The target is a PD-(D/E)XK motif protein from Faecalibaculum rodentium. Its binding site is formed mostly by helices and loops, and combines aromatic and aliphatic side chains with polar and charged ones.

Target sequence: MTDPETLLNELYGTSPEKARPWKACDNQDFMLVRADKNTYGFAVPVSEDVSINETFASCRIYDARISEGKESRTAPKYVALTCSRPELLRQFAALAASFLAPKNRKLIFENPLAWWKDWIMLTGNTMWVKEPASVIAELLALKELQKQRLHPHWGGSGKKIHDIECDAGDLEVKSTLSHSASIITIHGEFQLTDSRPLELAFYRLEQSSDGHSINSLTEELVKTGYDRNSLIDELNKLGYEQGSSIMNQTYRLLERKFYPVNASFPVITPSSFKNGTIPEHISHICYDVNLSGLESRDKCFA

Starting minibinder, 79 residues: SKTKIYDVKIKELNDDKVEVISESKPSIRLITLKALLQKVKDDGLPMPVPAFDPESEKIIIGLISYDEKEKKYKLELAE

A model of the two together, with the target as the first chain:
Amino acid sequence: MTDPETLLNELYGTSPEKARPWKACDNQDFMLVRADKNTYGFAVPVSEDVSINETFASCRIYDARISEGKESRTAPKYVALTCSRPELLRQFAALAASFLAPKNRKLIFENPLAWWKDWIMLTGNTMWVKEPASVIAELLALKELQKQRLHPHWGGSGKKIHDIECDAGDLEVKSTLSHSASIITIHGEFQLTDSRPLELAFYRLEQSSDGHSINSLTEELVKTGYDRNSLIDELNKLGYEQGSSIMNQTYRLLERKFYPVNASFPVITPSSFKNGTIPEHISHICYDVNLSGLESRDKCFA
Amino acid sequence: SKTKIYDVKIKELNDDKVEVISESKPSIRLITLKALLQKVKDDGLPMPVPAFDPESEKIIIGLISYDEKEKKYKLELAE
């Protein structure tokens, strides 16, 4: 059997301009995938019952119907494992070897999510739901609201619509490690059917030998009356193990701004569409907002 | 594409888990199972693991291996 790294090197040399990125591999029951110039991987047959679309560590696993190198609504179902970064080819090939291994084929055919989760669980189930800088930004926002005595509640694990709820309204927190760009990504429309005021908090951070850490912010929040067990519970749900060194990684705050999410804020909502509703066949909206030049405040809910 | 191999230190977190930290760039780290490291050593085969890449600011796939000559674990990442 030709090893996955060799197959991927050959595939990577192929022009990404082809209209149908699925290529059958001779004498094999799997396909090579080149979804765009940076995205590559493999696909194997999967049960019709499977529905999967997961992303982790620059890898994605998802089902698709594929016939003779193209997607088709009537074609047999496959599950694809892809990587979105060309420089990770050697590392991804090791994961792909497990994905393609004959001993795993029945499991992947019947339940590829179980195979995927088994790999993730090998890391001790410490999957960061949010990146460290994002957690730092949310804790900084929480501290700001605590100082204003707005009785904030952190919903960092994702059960809430917005990152923080407080007496004055809700707060959505965004951060960047860019020194110059003030561009944020919005996943889905803001829900403006809520009667509560909404603001966007923007934090510009950089990794540094000094500054704020998850541990230092936790201690500051507890010192001002935030419940320690609530903070620890949310951090654990986000994949941050107590005692781990990442919780002491420091970030310097470069810039902090607050933006009211009102009629003047550039968002896509149902009211942005004809008839006040999102067209039926649009299933996901994702867009960037450039915050440069927008009205901002130095203090939230002011 | 180029890769970079890091010497790592192993820090025990609890009965089951360890933290693997790059010695030369401590921001590069991951948490994993003691059993996984033992399997890597026993089998002599690298294992794909998620690791934090400070340059891309994302969790990425890396390779953890055991170098029999040096008697050390190594973490291989894309440069």

The structures and outcomes here are all computed predictions, and none has been measured. Each variant is built from and compared with the reference, the best design so far. Mutated residues always belong to the binder.

## Positions 36, 50 and 59

Leu36 touches the target's Leu122, Pro50 its Phe56 and Thr123, and Ile59 its Phe56, Ala57 and Trp128. What follows from mutating Leu36 to Lys, Pro50 to Gln and Ile59 to Leu?

The variant ranks lower, and its position on the target cannot be assigned reliably. Putting polar groups against largely nonpolar partners may be costly, but no single mutation can be blamed.

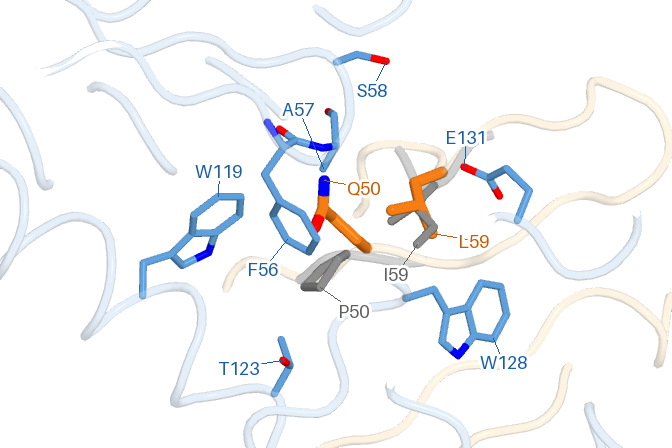
Ile59 to Leu and Pro50 to Gln are overlaid on the earlier pose near target Phe56, Thr123 and Trp128, with old side chains gray, new ones orange and target residues blue. The close-ups each come from a single predicted structure, whose polar contacts are dashed; only those that persist from model to model count as bonds in the text.

## Position 19

Glu19 lies against target Ser244 and Ser245, hydrogen bonding to the latter's side chain and backbone. Does Glu19 to Gln matter?

It is predicted to be neutral, and the reference stays. Gln19 makes no consistent contact, and the binder's Lys11, Lys17 and Arg29 also give up hydrogen bonding, which suggests that this polar network contributes little overall.

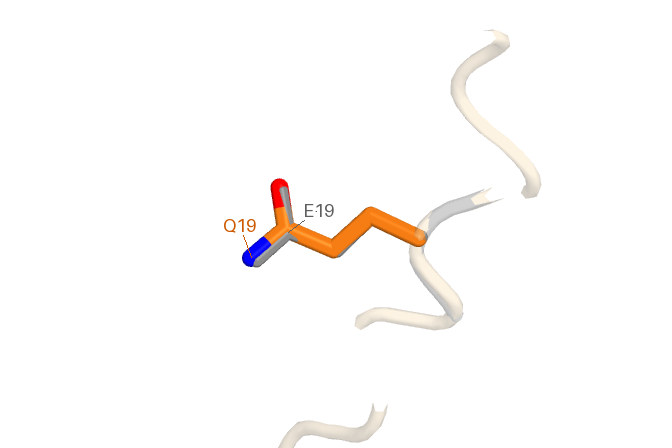
Glu19 to Gln is shown with the old binder overlaid on the new pose and no target residue near enough to draw.

## Positions 57, 59 and 61

Along one strand, Glu57 touches target Leu177, Ile59 meets the target's Phe56 patch, and Ile61 sits among target Cys59, Leu88, Gln91, Leu95 and Trp119. How do Glu57 to Gly, Ile59 to Tyr and Ile61 to Leu fare together?

They leave the ranking about level and are not kept. Gly57 only grazes the target, Tyr59 contacts its Phe56 and Ala57, and Leu61 its Gln91, Phe92 and Trp119. The individual effects could be small or could cancel.

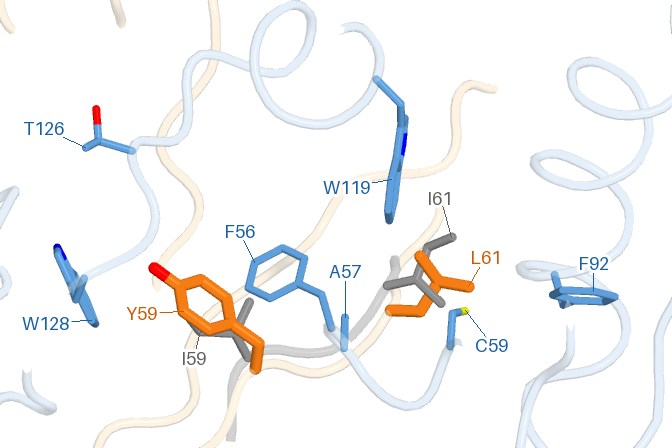
Ile61 to Leu and Ile59 to Tyr appear with target Phe56, Phe92, Trp119 and Trp128.

## Position 29

Arg29 hydrogen bonds to target Ser245 and Gln249 and leans on Ile246. What does shortening it, Arg29 to Asn, do?

It gives a predicted gain and becomes the reference. Asn29 still hydrogen bonds to target Ser245 and now touches Trp128. A compact, neutral amide may suit the space beside that ring better than a long, charged side chain.

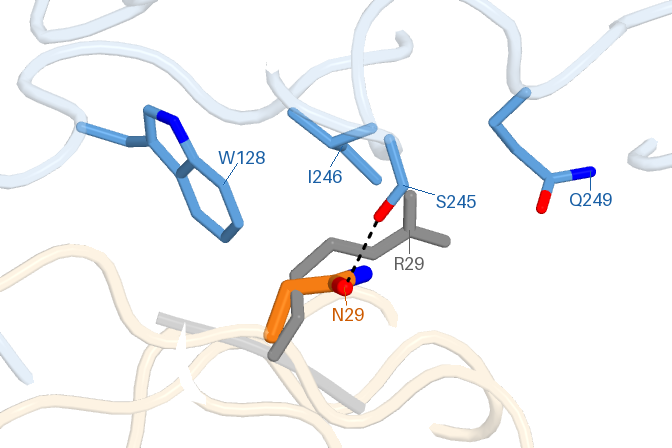
Arg29 to Asn is shown among target Trp128, Ser245, Ile246 and Gln249.

## Position 59

Ile59 now rests on target Ala57 and Trp128. What happens with Ile59 to Tyr alone?

The variant comes out ahead in the prediction, and Tyr59 is carried forward. It contacts target Phe56, Ala57 and Trp128 and hydrogen bonds to the Thr126 backbone, so both ring and hydroxyl probably help. That bond is absent from the earlier variant containing Tyr59, suggesting that the benefit depends on the surrounding residues.

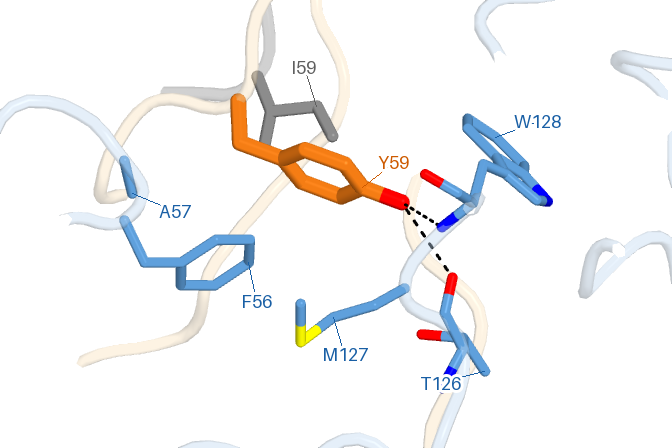
Ile59 to Tyr appears beside target Phe56, Ala57, Thr126 and Trp128.

## Positions 48, 63 and 76

Pro48 sits on target Ala94 and Leu95, and its backbone hydrogen bonds to Trp119. Leu63 touches target Arg90 and Gln91, while Glu76 forms a salt bridge with that arginine. What comes of Pro48 to Lys, Leu63 to Val and Glu76 to Pro?

The result is a large predicted loss, with no dependable arrangement of the complex. Charge near nonpolar residues, removal of the acid, and a proline disturbing strand hydrogen bonds are all plausible causes that this variant cannot separate.

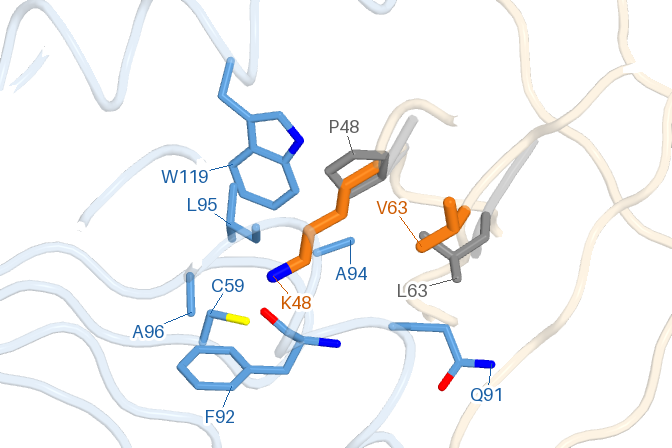
Pro48 to Lys and Leu63 to Val are overlaid on the earlier pose near target Gln91, Ala94, Leu95 and Trp119.

## Position 78

Ala78 touches target Glu87. How does the added bulk of Ala78 to Val affect the design?

It is predicted to be deleterious. Val78 reaches target Leu88 as well, but contacts shift elsewhere: the binder's Phe52 loses target Ile246, for example, while its Pro54 gains it. The branched side chain may nudge the binder into a poorer fit, though the contacts do not settle this.

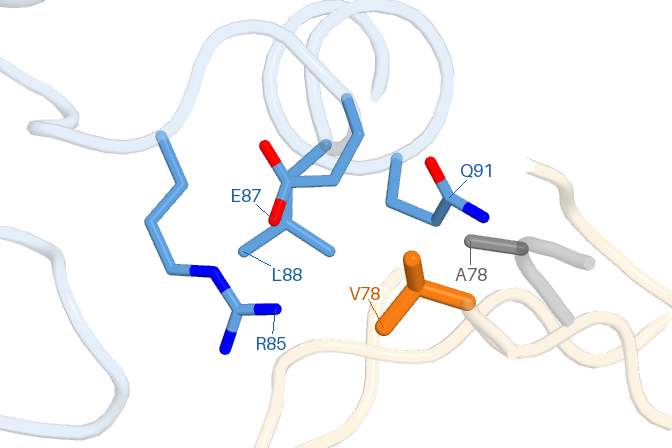
Ala78 to Val is shown near target Glu87 and Leu88.

## Position 76

Glu76 lies against target Arg90 and pairs with its charge. What is the effect of Glu76 to Gln?

The variant ranks far lower. Gln76 still touches target Arg90, but the salt bridge is gone, and the binder's Thr3 and Leu63 lose contact with that arginine. Since Gln is nearly the same size as Glu, charge is probably what matters.

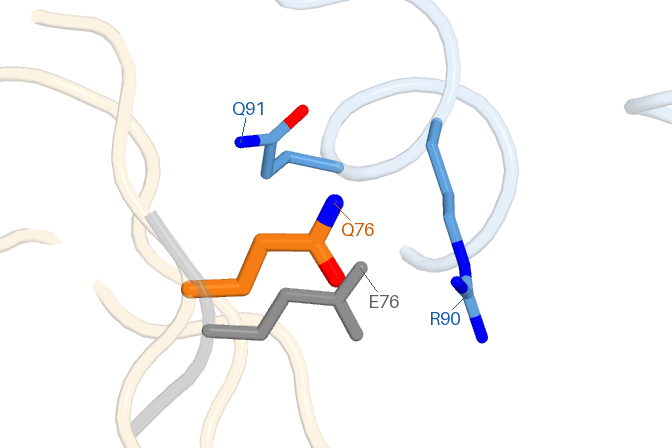
Glu76 to Gln appears with target Arg90 and Gln91.

## Positions 1, 33 and 59

Ser1 brushes target Pro86 and Glu87, Leu33 touches target Gly124, and Tyr59 meets the target's aromatic patch and Thr126 backbone. How do Ser1 to Arg, Leu33 to Arg and Tyr59 to Trp compare?

Together they come out behind in the prediction. Arg1 reaches target Leu89, and Arg33 hydrogen bonds to the target backbone at Met121 and Thr123. Trp59 contacts target Arg85, Met127 and Trp128 but gives up Phe56, Ala57 and the Thr126 bond. That exchange could explain the loss, although either new arginine may contribute.

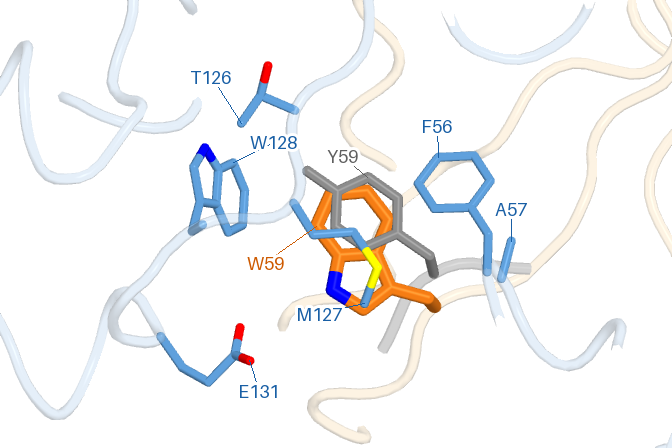
Tyr59 to Trp is shown among target Phe56, Thr126, Met127 and Trp128.

## Position 48

Pro48 contacts target Ala94, Leu95 and Trp119. What does Pro48 to Lys do by itself?

It is predicted to weaken binding greatly, and no trustworthy placement emerges. This mutation is thus enough for a large loss without changes at positions 63 and 76. Proline probably supplies a compact nonpolar surface while holding its carbonyl toward target Trp119, a role poorly suited to flexible, charged lysine.

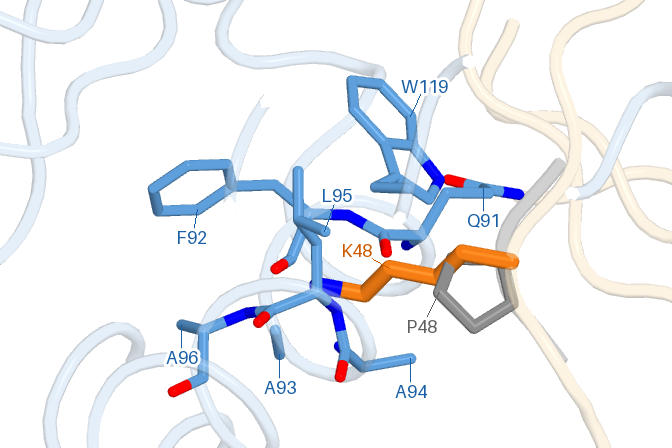
Pro48 to Lys is overlaid on the earlier pose beside target Ala94, Leu95 and Trp119.

## Positions 3, 36 and 61

Thr3 touches the target's Arg90, Leu36 its Leu122, and Ile61 its Cys59, Gln91 and Phe92. What results from Thr3 to Asn, Leu36 to Phe and Ile61 to Leu?

The combination is predicted to be beneficial and becomes the reference. Asn3 hydrogen bonds to target Gln91, Phe36 covers target Leu122 and Thr123, and Leu61 trades target Cys59 for Trp119. The backbone of binder Pro54 also bonds to target Gln249. Fuller nonpolar packing and the new hydrogen bonds may both help, but the credit cannot be divided.

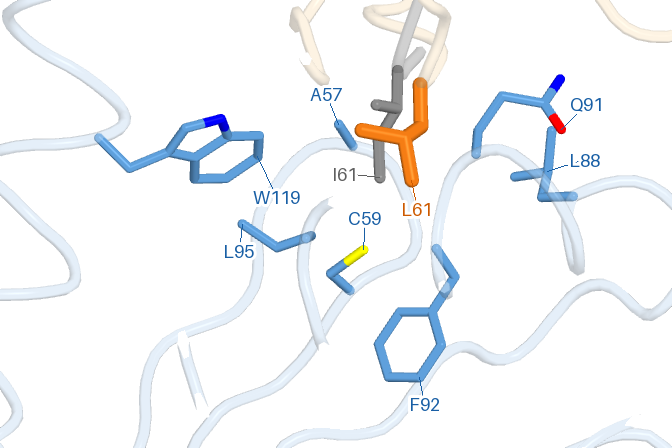
Ile61 to Leu appears among target Cys59, Gln91, Phe92 and Trp119.

## Position 63

Leu63 lies against target Arg90 and Gln91. How does Leu63 to Met fare?

It comes out far behind in the prediction. Met63 keeps the same partners, while binder Pro54 loses its bond to target Gln249. The contacts hardly explain so large a drop; perhaps branched leucine fits more firmly than flexible methionine.

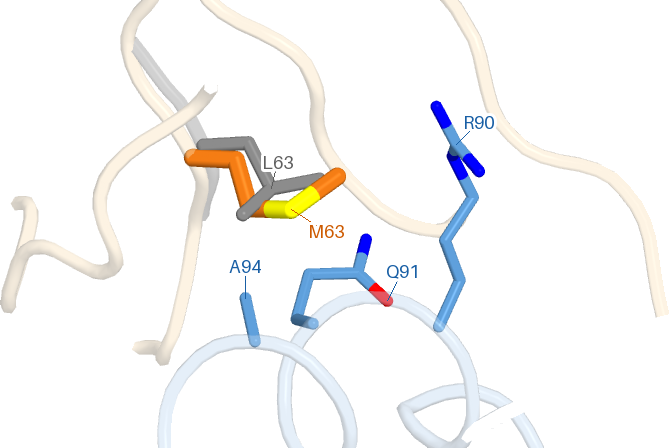
Leu63 to Met is shown with target Arg90, Gln91 and Ala94.

## Glutamate at position 48

Pro48 still meets target Ala94, Leu95 and Trp119. What about a negative charge, Pro48 to Glu?

This variant ranks far lower and cannot be placed with confidence. With both charges disfavored, the likely cause is the loss of proline's shape or the burial of a charge of either sign.

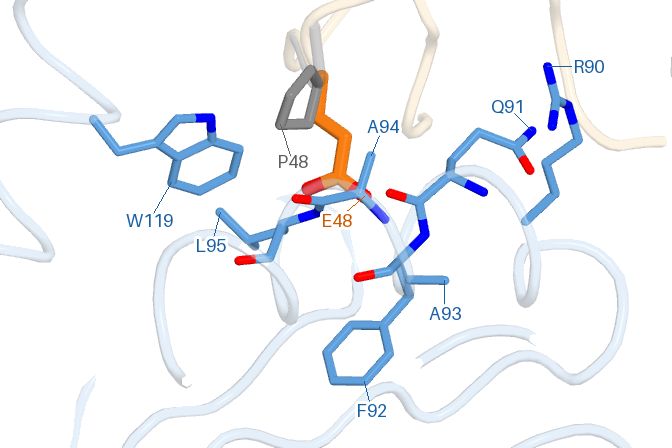
Pro48 to Glu is overlaid on the earlier pose near target Ala94, Leu95 and Trp119.

## Position 33

Leu33 now touches target Leu122. What changes with Leu33 to His?

The ranking is essentially unchanged, so Leu33 stays. His33 hydrogen bonds to the backbone of target Met121 and binder Asn14 to target Glu241, while binder Pro54 loses its bond to target Gln249. The new contacts may roughly offset those given up.

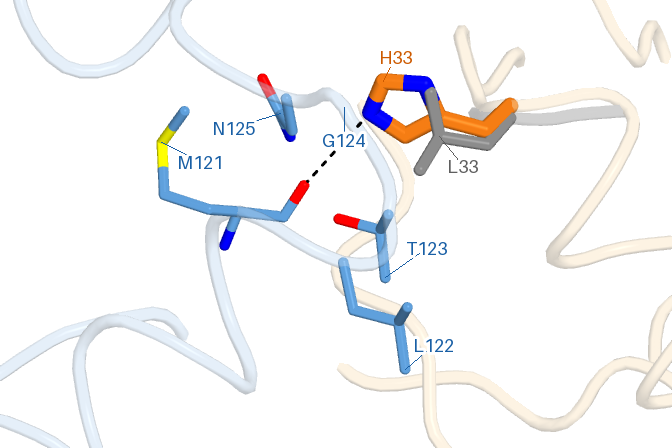
Leu33 to His appears beside target Met121, Leu122 and Gly124.

## What the target favors

The best design carries Thr3 to Asn, Arg29 to Asn, Leu36 to Phe, Ile59 to Tyr and Ile61 to Leu. It ranks far higher than the start, and its interface is predicted with confidence.

Final sequence: SKNKIYDVKIKELNDDKVEVISESKPSINLITLKAFLQKVKDDGLPMPVPAFDPESEKYILGLISYDEKEKKYKLELAE

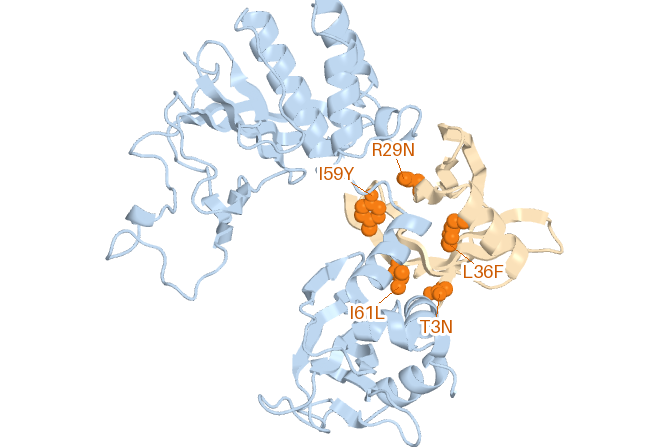
The final complex shows the target in pale blue, the binder in pale orange and the side chains that differ from the start as orange spheres.

The predictions most strongly favor keeping three binder residues: rigid Pro48 against target Ala94, Leu95 and Trp119, acidic Glu76 opposite target Arg90, and branched Leu63 beside target Arg90 and Gln91. They also favor tyrosine at 59, which joins aromatic packing to hydrogen bonding with the target backbone, and asparagine over arginine at 29, although Asn29 makes no steady contact in the final complex. Polar Asn3 and nonpolar Phe36 and Leu61 are supported as a group, while positions 19 and 33 tolerate Gln and His respectively.

The changes to avoid, according to the predictions, are a charged residue at 48, loss of the charge at 76, methionine at 63 and the bulkier valine in place of Ala78.